The starting design is an 82-residue minibinder with a loop at its N-terminus followed by two helices. Its target is a putative transcriptional regulator from Actinomycetes, or possibly one domain of that protein.

Target: MPHRFPGSPEQPLYEIKANLFKALAHPARIRVLEILSANARATAVGEILADTELEPTLLSQHLAVLKRHRVVTAQRVGNAVYYELAHPMISELLVIARTFLADVLGAQRDQWEALERLPPLGRGE

Starting binder: SEEFEEFYDLDFDEDYEDVLDILPSMIYDLSEKISSMIRSGNASPAEIERLIEELKKVYQDYLEFKALFEELMEERERRRRQ

A model of the two together, with the target as the first chain:
């Protein structure tokens, strides 16, 4: 198993895509990406820690996962480590997901509100 | 920590080394924030105390994680010599 060599040229694209979505598939990692997207610049690890309010070791592990999957990049400046999105398309992906969810959840809420307006007799449309 | 599920793959040496780099950076950032607050003279003593407690927690986490990593590396070295 090539655990130290991700993204091998022989790996099928659908596996590479699946690994990308695995890297995104955690609420804490989404929160980190949203913070980085909003800042739109390299952000010191201490600021990310303060903003997420995660346990330090847990945040560190999430950042390592995001970096290994090339979703974020890290840069050391002296004693500080800074993180930022690896590519602006990561921010666009998050926006697409938000837009999709807003449409789905909005439609469900509208359908539910329509049902609640029906007469108590259970007849109607 | 104990929440290493299918979403974390921290069996990779690179991930452990990244964590060992990140935790000291958190310590540095908190230390700089505390120093800045003290120099400004505008900081609440309660907020400074909370940040100092957070710094202590991060430092303890770092020491524990470093010890775990060193044990893992020593165990791997013993197995490779066989």
């Amino acid at each position: 198993m090539p655990h130290r060599f991700p993204g091998s040229p022989e790996q099928p694209l659908y596996e590479i895509k699946a690994n990308l979505f695995k890297a995104l598939a955690h609420p804490a990692r989404i929160r980190v990406l949203e913070i980085l997207s909003a800042n739109a610049r390299a952000t010191a690890v201490g600021e990310i820690l303060a903003d997420t309010e995660l346990e330090p070791t847990l945040l560190s592990q999430h950042l390592a996962v995001l970096k290994r999957h090339r979703v974020v990049t890290a840069q050391r400046v002296g004693n500080a480590v800074y993180y930022e999105l690896a590519h602006p398309m990561i921010s666009e992906l998050l926006v697409i997901a938000r837009t999709f969810l807003a449409d789905v959840l909005g439609a469900q809420r509208d359908q539910w509100e329509a049902l609640e307006r029906l007469p108590p007799l259970g007849r109607g449309e | 920590s104990e929440e290493f599920e299918e979403f974390y793959d921290l069996d990779f040496d690179e991930d452990y080394e990244d964590v060992l780099d990140i935790l000291p950076s958190m310590i540095y950032d908190l230390s700089e924030k505390i120093s800045s607050m003290i120099r400004s003279g505008n900081a609440s003593p309660a907020e400074i105390e909370r940040l100092i407690e957070e710094l202590k927690k991060v430092y303890q986490d770092y020491l524990e994680f470093k010890a775990l990593f060193e044990e893992l590396m020593e165990e791997r070295e013993r197995r490779r010599r066989q």

The binder's first helix supplies most of the contacts. Its I22 nestles among target V45, S60, L63 and Y83, while its D15, D18 and D21 form salt bridges with target R68, K67 and R76, respectively. The loop reaches target Q61 and R68, and the second helix meets target P56 and T57.

All structures and outcomes here are computed, not measured in experiments. Each variant is built on the best design so far, called the reference, and compared with it. Mutations are always in the binder.

## Variant 1

For F7Y+E14N, predicted affinity goes down. Binder F7 only grazed target R29 and V65, and E14 had no steady partner. The variant cannot be placed reliably on the target, and the sparse old contacts do not explain why.

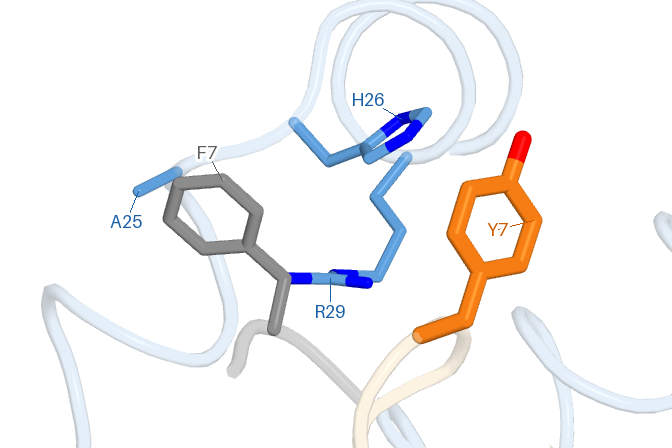
F7Y near target A25, H26 and R29, with the variant laid onto the earlier pose (old side chain gray, new one orange, target blue). These views use one predicted model apiece and draw its polar contacts as dashes; some don't hold up in repeat predictions, and the text doesn't count them.

## Variant 2

F4L+F12P+L23Y is predicted to weaken binding. The original side chains rested against target Q61, R68 and the P56/S60 pair, respectively. Disturbing all three sites leaves no trustworthy pose, so no single mutation can be blamed.

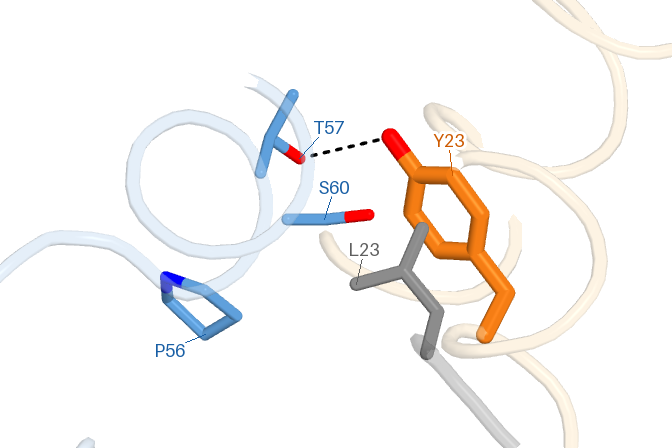
L23Y beside target P56, T57 and S60.

## Variant 3

F12Y+D18F brings a steep decline in predicted affinity, again without a dependable pose. Binder F12 lay against target R68, and D18 against target A64 and K67. Phenylalanine cannot keep the salt bridge to K67 and may be too bulky for this spot.

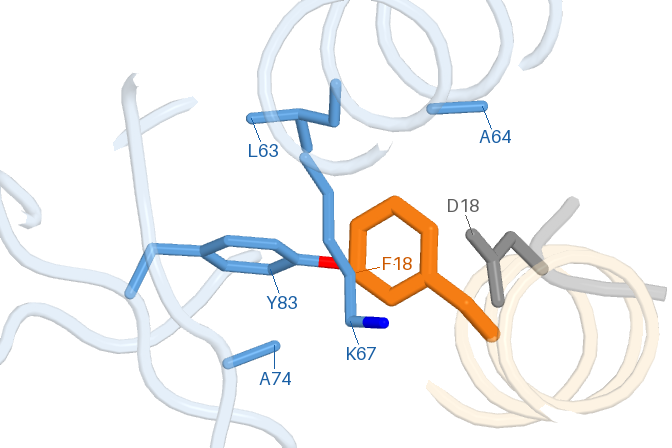
D18F near target L63, A64 and K67.

## Variant 4

With Y8W+I22V, the binder is expected to bind about as tightly, so the reference stays. Neither ring at position 8 finds a steady partner. Valine, one carbon shorter than isoleucine, loses target L63 but keeps V45, S60 and Y83, suggesting that this pocket accepts either.

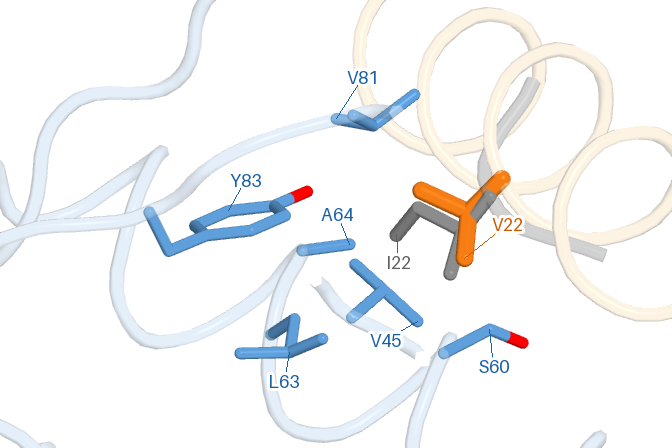
I22V among target V45, S60, L63 and Y83.

## Variant 5

Modelling places Y8F+V19I+D21Q level with the reference, which is retained. Binder F8 reaches target V65, and I19 keeps target S60 and Q61. Neutral Q21 gives up the salt bridge to target R76, so gains and losses may cancel.

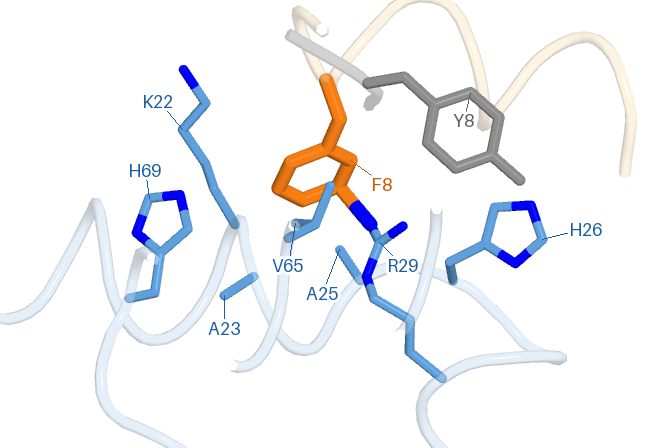
Y8F near target H26, R29 and V65.

## Variant 6

The Y28F+D29S variant shows essentially unchanged predicted binding and is set aside. Binder F28 keeps target N79 but loses A80, and S29 drops the hydrogen bond to the backbone of target G46. A new hydrogen bond from binder S25 to the target N79 backbone may compensate.

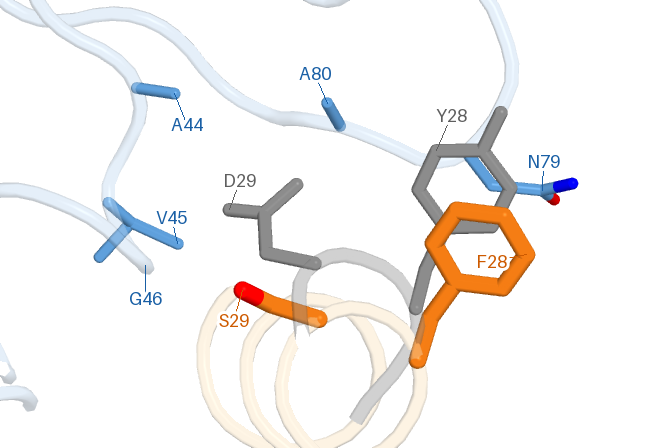
Y28F and D29S beside target G46, N79 and A80.

## Variant 7

For D11K+D21E, predicted affinity goes up, making this the new reference. Position 11 has no steady contact before or after. The longer glutamate at 21 preserves the salt bridge to target R76 and also lies against R76 and V81. That extra reach is a plausible cause, though it is not tested alone.

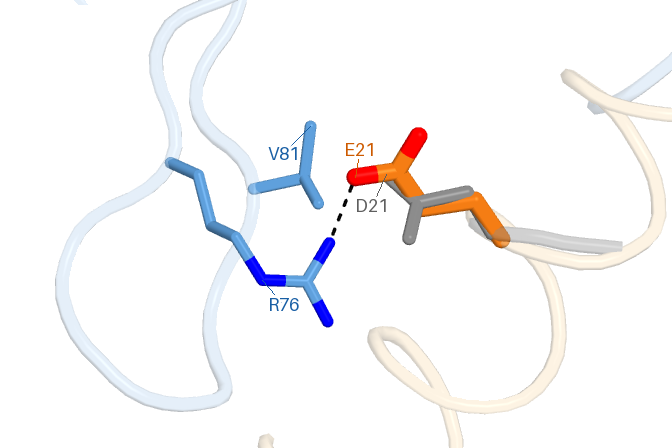
D21E with target R76 and V81.

## Variant 8

F7Y+V19L+I22V+D61E is predicted to make binding weaker. Binder F7 touched target T57 and Q61, with a backbone hydrogen bond to the latter, and Y7 keeps none of this. L19 holds the same partners, while V22 loses target L63. Binder E61 gains hydrogen bonds to target T57 but remains near the negatively charged target E55. The lost loop contacts may outweigh that gain.

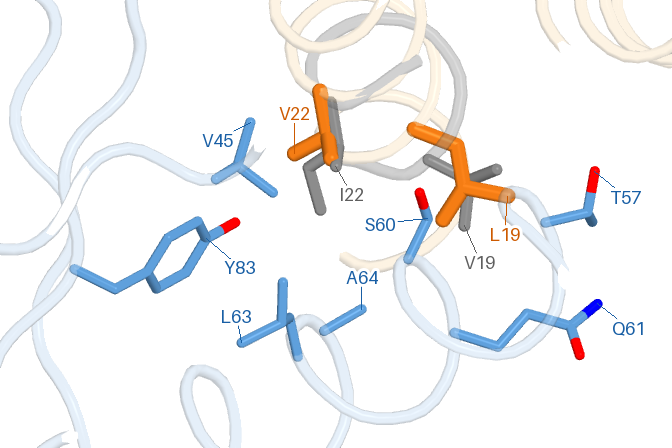
V19L and I22V near target V45, S60, Q61 and L63.

## Variant 9

Y8P+D18T gives a large improvement in predicted affinity and becomes the reference. The pose shifts. Where tyrosine only brushed the target, P8 settles against target Q61, H62 and V65. Binder T18 trades the salt bridge to target K67 for contact with A64.

Further along the loop, binder F4 gains target P27, and the backbone of binder E5 hydrogen-bonds to target H26. Proline restricts the backbone and may help shape the loop for docking, although T18 could share the credit.

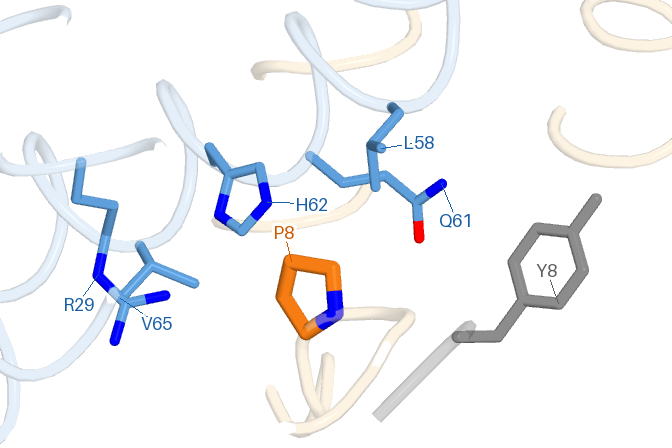
Y8P near target Q61, H62 and V65, with the old binder laid onto the new pose.

## Variant 10

With P8K+L10R+E21K+K57V, the binder is expected to bind far less tightly, and no reliable pose emerges. Binder P8 and L10 both met target Q61, E21 met target V81, and K57 skimmed target E55. Losing the proline and adding three positive side chains near a surface bearing target K67, R68 and R76 could both hurt.

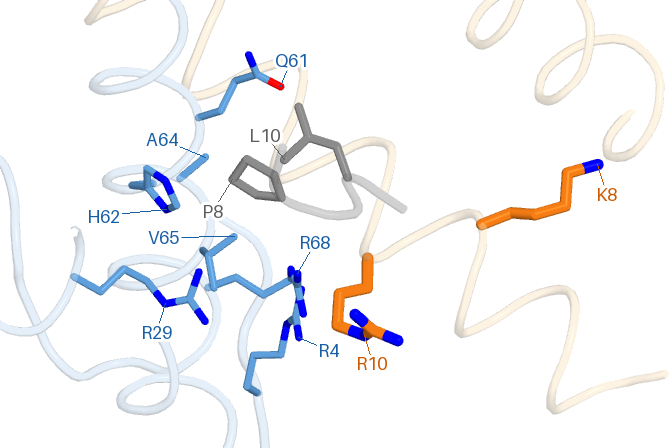
P8K and L10R near target Q61, H62, V65 and R68, with the variant laid onto the earlier pose.

## Variant 11

Modelling puts F7Y+K57Y below the reference. Binder Y7 keeps target L58, while position 57 swaps a faint contact with target E55 for one with P56. Other contacts reshuffle without a clear explanation, though removing a positive charge near E55 may contribute.

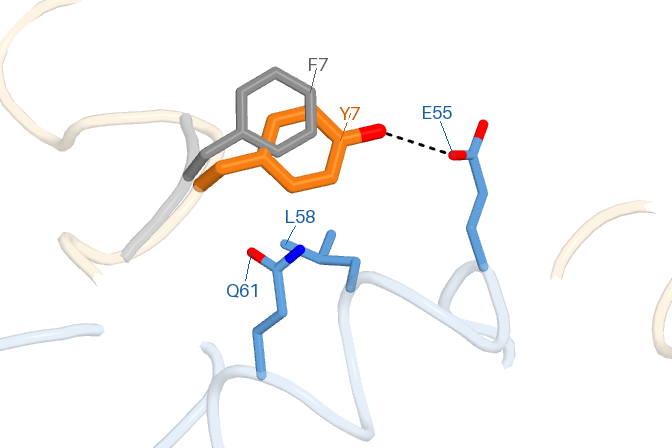
F7Y near target E55, L58 and Q61.

## Variant 12

The I22V+M26Y+D29E+I52E variant shows better predicted binding and takes over as the reference. Binder V22 keeps all four pocket partners this time. Y26 exchanges target V45 and L59 for G46 and L49, retaining P56. Where D29 had only grazed target G46, the longer E29 hydrogen-bonds to the backbone of both V45 and G46, whose amide groups would suit a carboxylate.

Binder E52 has no steady contact. Y26 and E29 are the likeliest contributors, but neither is isolated.

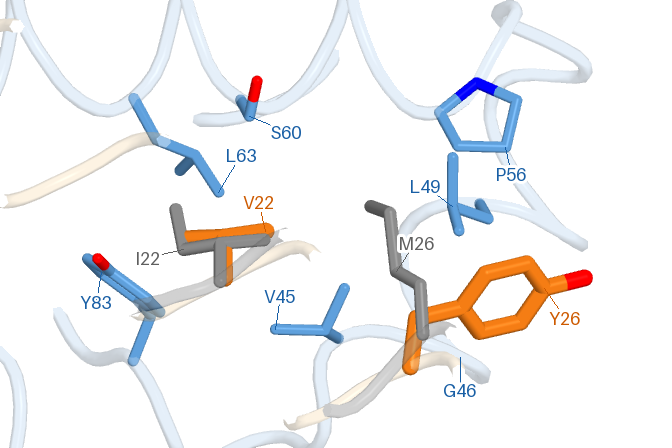
I22V and M26Y among target V45, G46, L49, P56 and L63.

## Variant 13

For F12T+E64A+M73K, predicted affinity rises, and the mutations are carried forward. Binder T12 largely gives up target R68, which binder K11 now lies against. Positions 64 and 73 have no steady contact in either form. The contacts do not readily account for the gain.

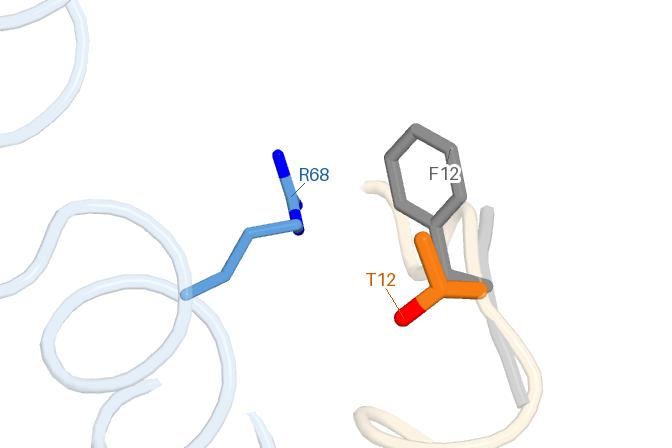
F12T beside target R68.

## Variant 14

V19S+L23V+Y26W is predicted to make binding much weaker. Binder S19 loses target Q61, V23 adds target T57 to P56, and W26 keeps the tyrosine's partners. Binder E21 also slips off target V81. Small, polar serine may cover the target helix poorly, though the other two mutations could matter as much.

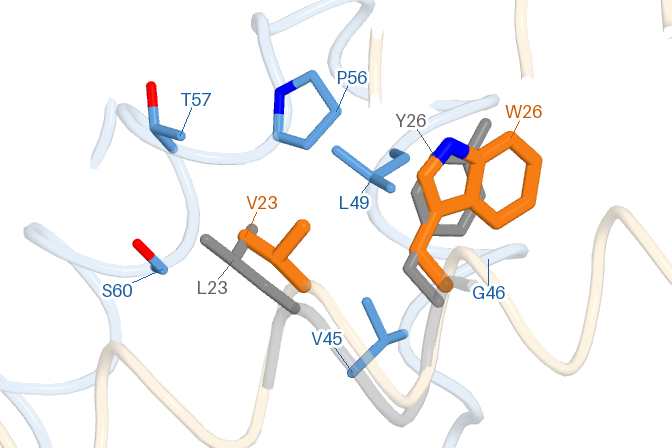
L23V and Y26W near target G46, L49, P56 and T57.

## Variant 15

Y59Q+R80E brings no real change in predicted affinity and is not kept. Both positions are in the binder's second helix and lack steady target contacts before and after, which fits the result.

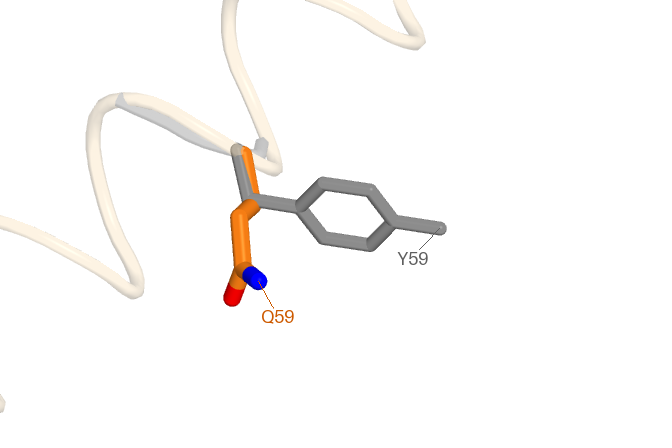
Y59Q, with no target residue close enough to draw.

## Variant 16

With E14L+E21Q+L23F+F65T, the binder is expected to bind much less tightly. Binder Q21 trades the salt bridge to target R76 for a hydrogen bond to Y83, and F23 adds target T57. Positions 14 and 65 stay marginal. The loop loses its hold on target H26 and P27, and binder P8 leaves target Q61. Since glutamine at 21 was tolerated in variant 5, the salt bridge is probably not the whole story.

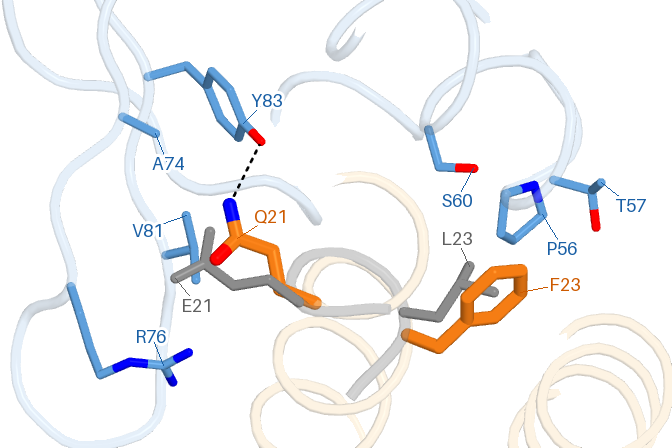
E21Q and L23F near target P56, T57, R76 and Y83.

## Variant 17

Modelling places L23F+Y28Q far below the reference. Binder F23 moves from target P56 to T57, and Q28 only skims target N79 and A80, where the tyrosine ring rested. Binder E21 loses target V81, and V22 loses target L63. The bulkier residue at 23 may unseat the helix, or the ring at 28 may be missed.

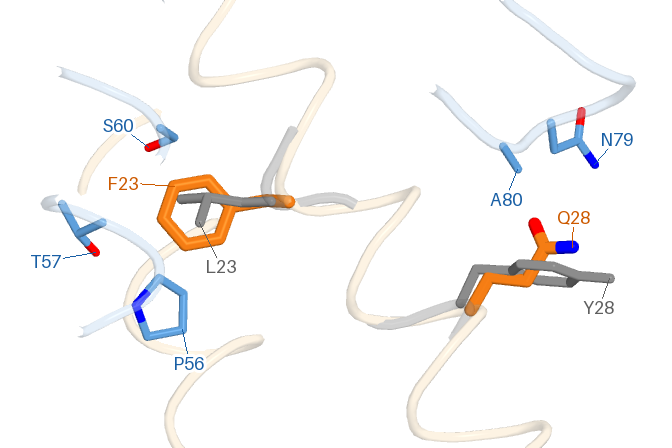
L23F and Y28Q near target P56, T57, N79 and A80.

## Variant 18

The Y59Q+Y62K+L68V variant shows about the same predicted binding, so the reference stands. None of these positions has a steady target contact. The loop lets go of target H26 and P27, perhaps offset by binder F7 meeting target Q61 and binder E21 pairing with target K67.

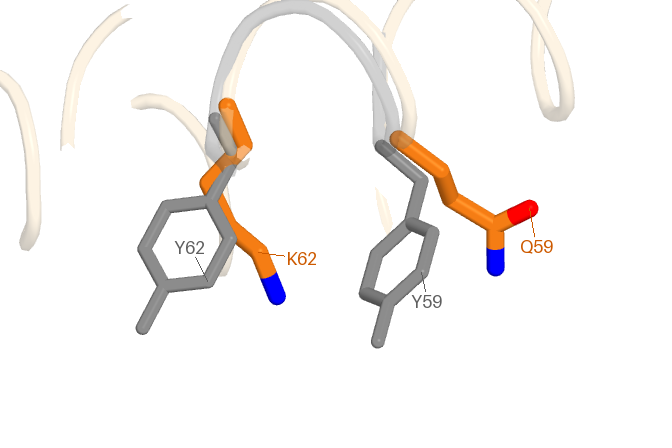
Y59Q and Y62K, with no target residue close enough to draw.

## Variant 19

For F7M+L23Y+K57H+D61Q, predicted affinity drops sharply. Binder Y23 gains hydrogen bonds to target T57, but H57 loses the lysine's salt bridge to target E55. M7 and Q61 in the binder make only glancing contacts. The loop releases target H26 and P27, and binder V22 loses target L63. The new hydrogen bonds may come at the expense of the overall fit.

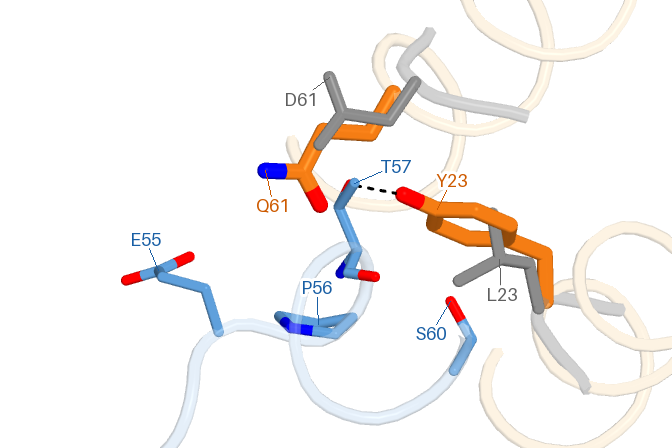
L23Y and D61Q near target E55, P56, T57 and S60.

## What the target wants

The best design is variant 13, with a confidently modelled interface and far better predicted binding than the start. It carries Y8P+D11K+F12T+D18T+D21E+I22V+M26Y+D29E+I52E+E64A+M73K.

Final binder: SEEFEEFPDLKTDEDYETVLEVLPSYIYELSEKISSMIRSGNASPAEIERLEEELKKVYQDYLAFKALFEELKEERERRRRQ

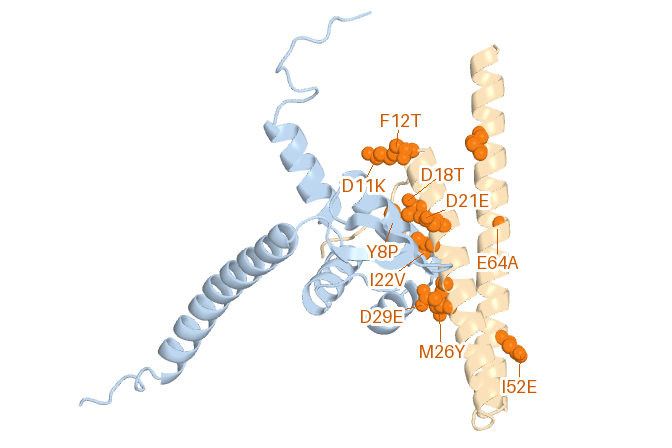
The final complex, with the target pale blue, the binder pale orange and the side chains that differ from the start as orange spheres.

The predictions favor a first helix with a compact nonpolar core. That means valine or isoleucine at 22 for the target's V45/L63/Y83 pocket, valine or isoleucine at 19 against target S60 and Q61, and leucine at 23 against target P56. Tyrosine suits 26, over target G46 and L49, and an aromatic ring suits 28, beside target N79.

Around this core, they favor acids at 15 and 21 for target R68 and R76, glutamate at 29 for the target V45/G46 backbone, and lysine at 57 for target E55. Small threonine suits 18, and binder S25 hydrogen-bonds to the target V81 backbone. In the loop, they favor proline at 8 against target Q61 and H62, with binder F4 reaching target A25, H26 and P27.

Every variant that replaces binder F7, L23 or K57 is predicted to bind less well, as are those with a bulky ring at 18, serine at 19 or lysine at 8 and 21. These are the mutations to avoid, with the caution that each was tried only in combination with others.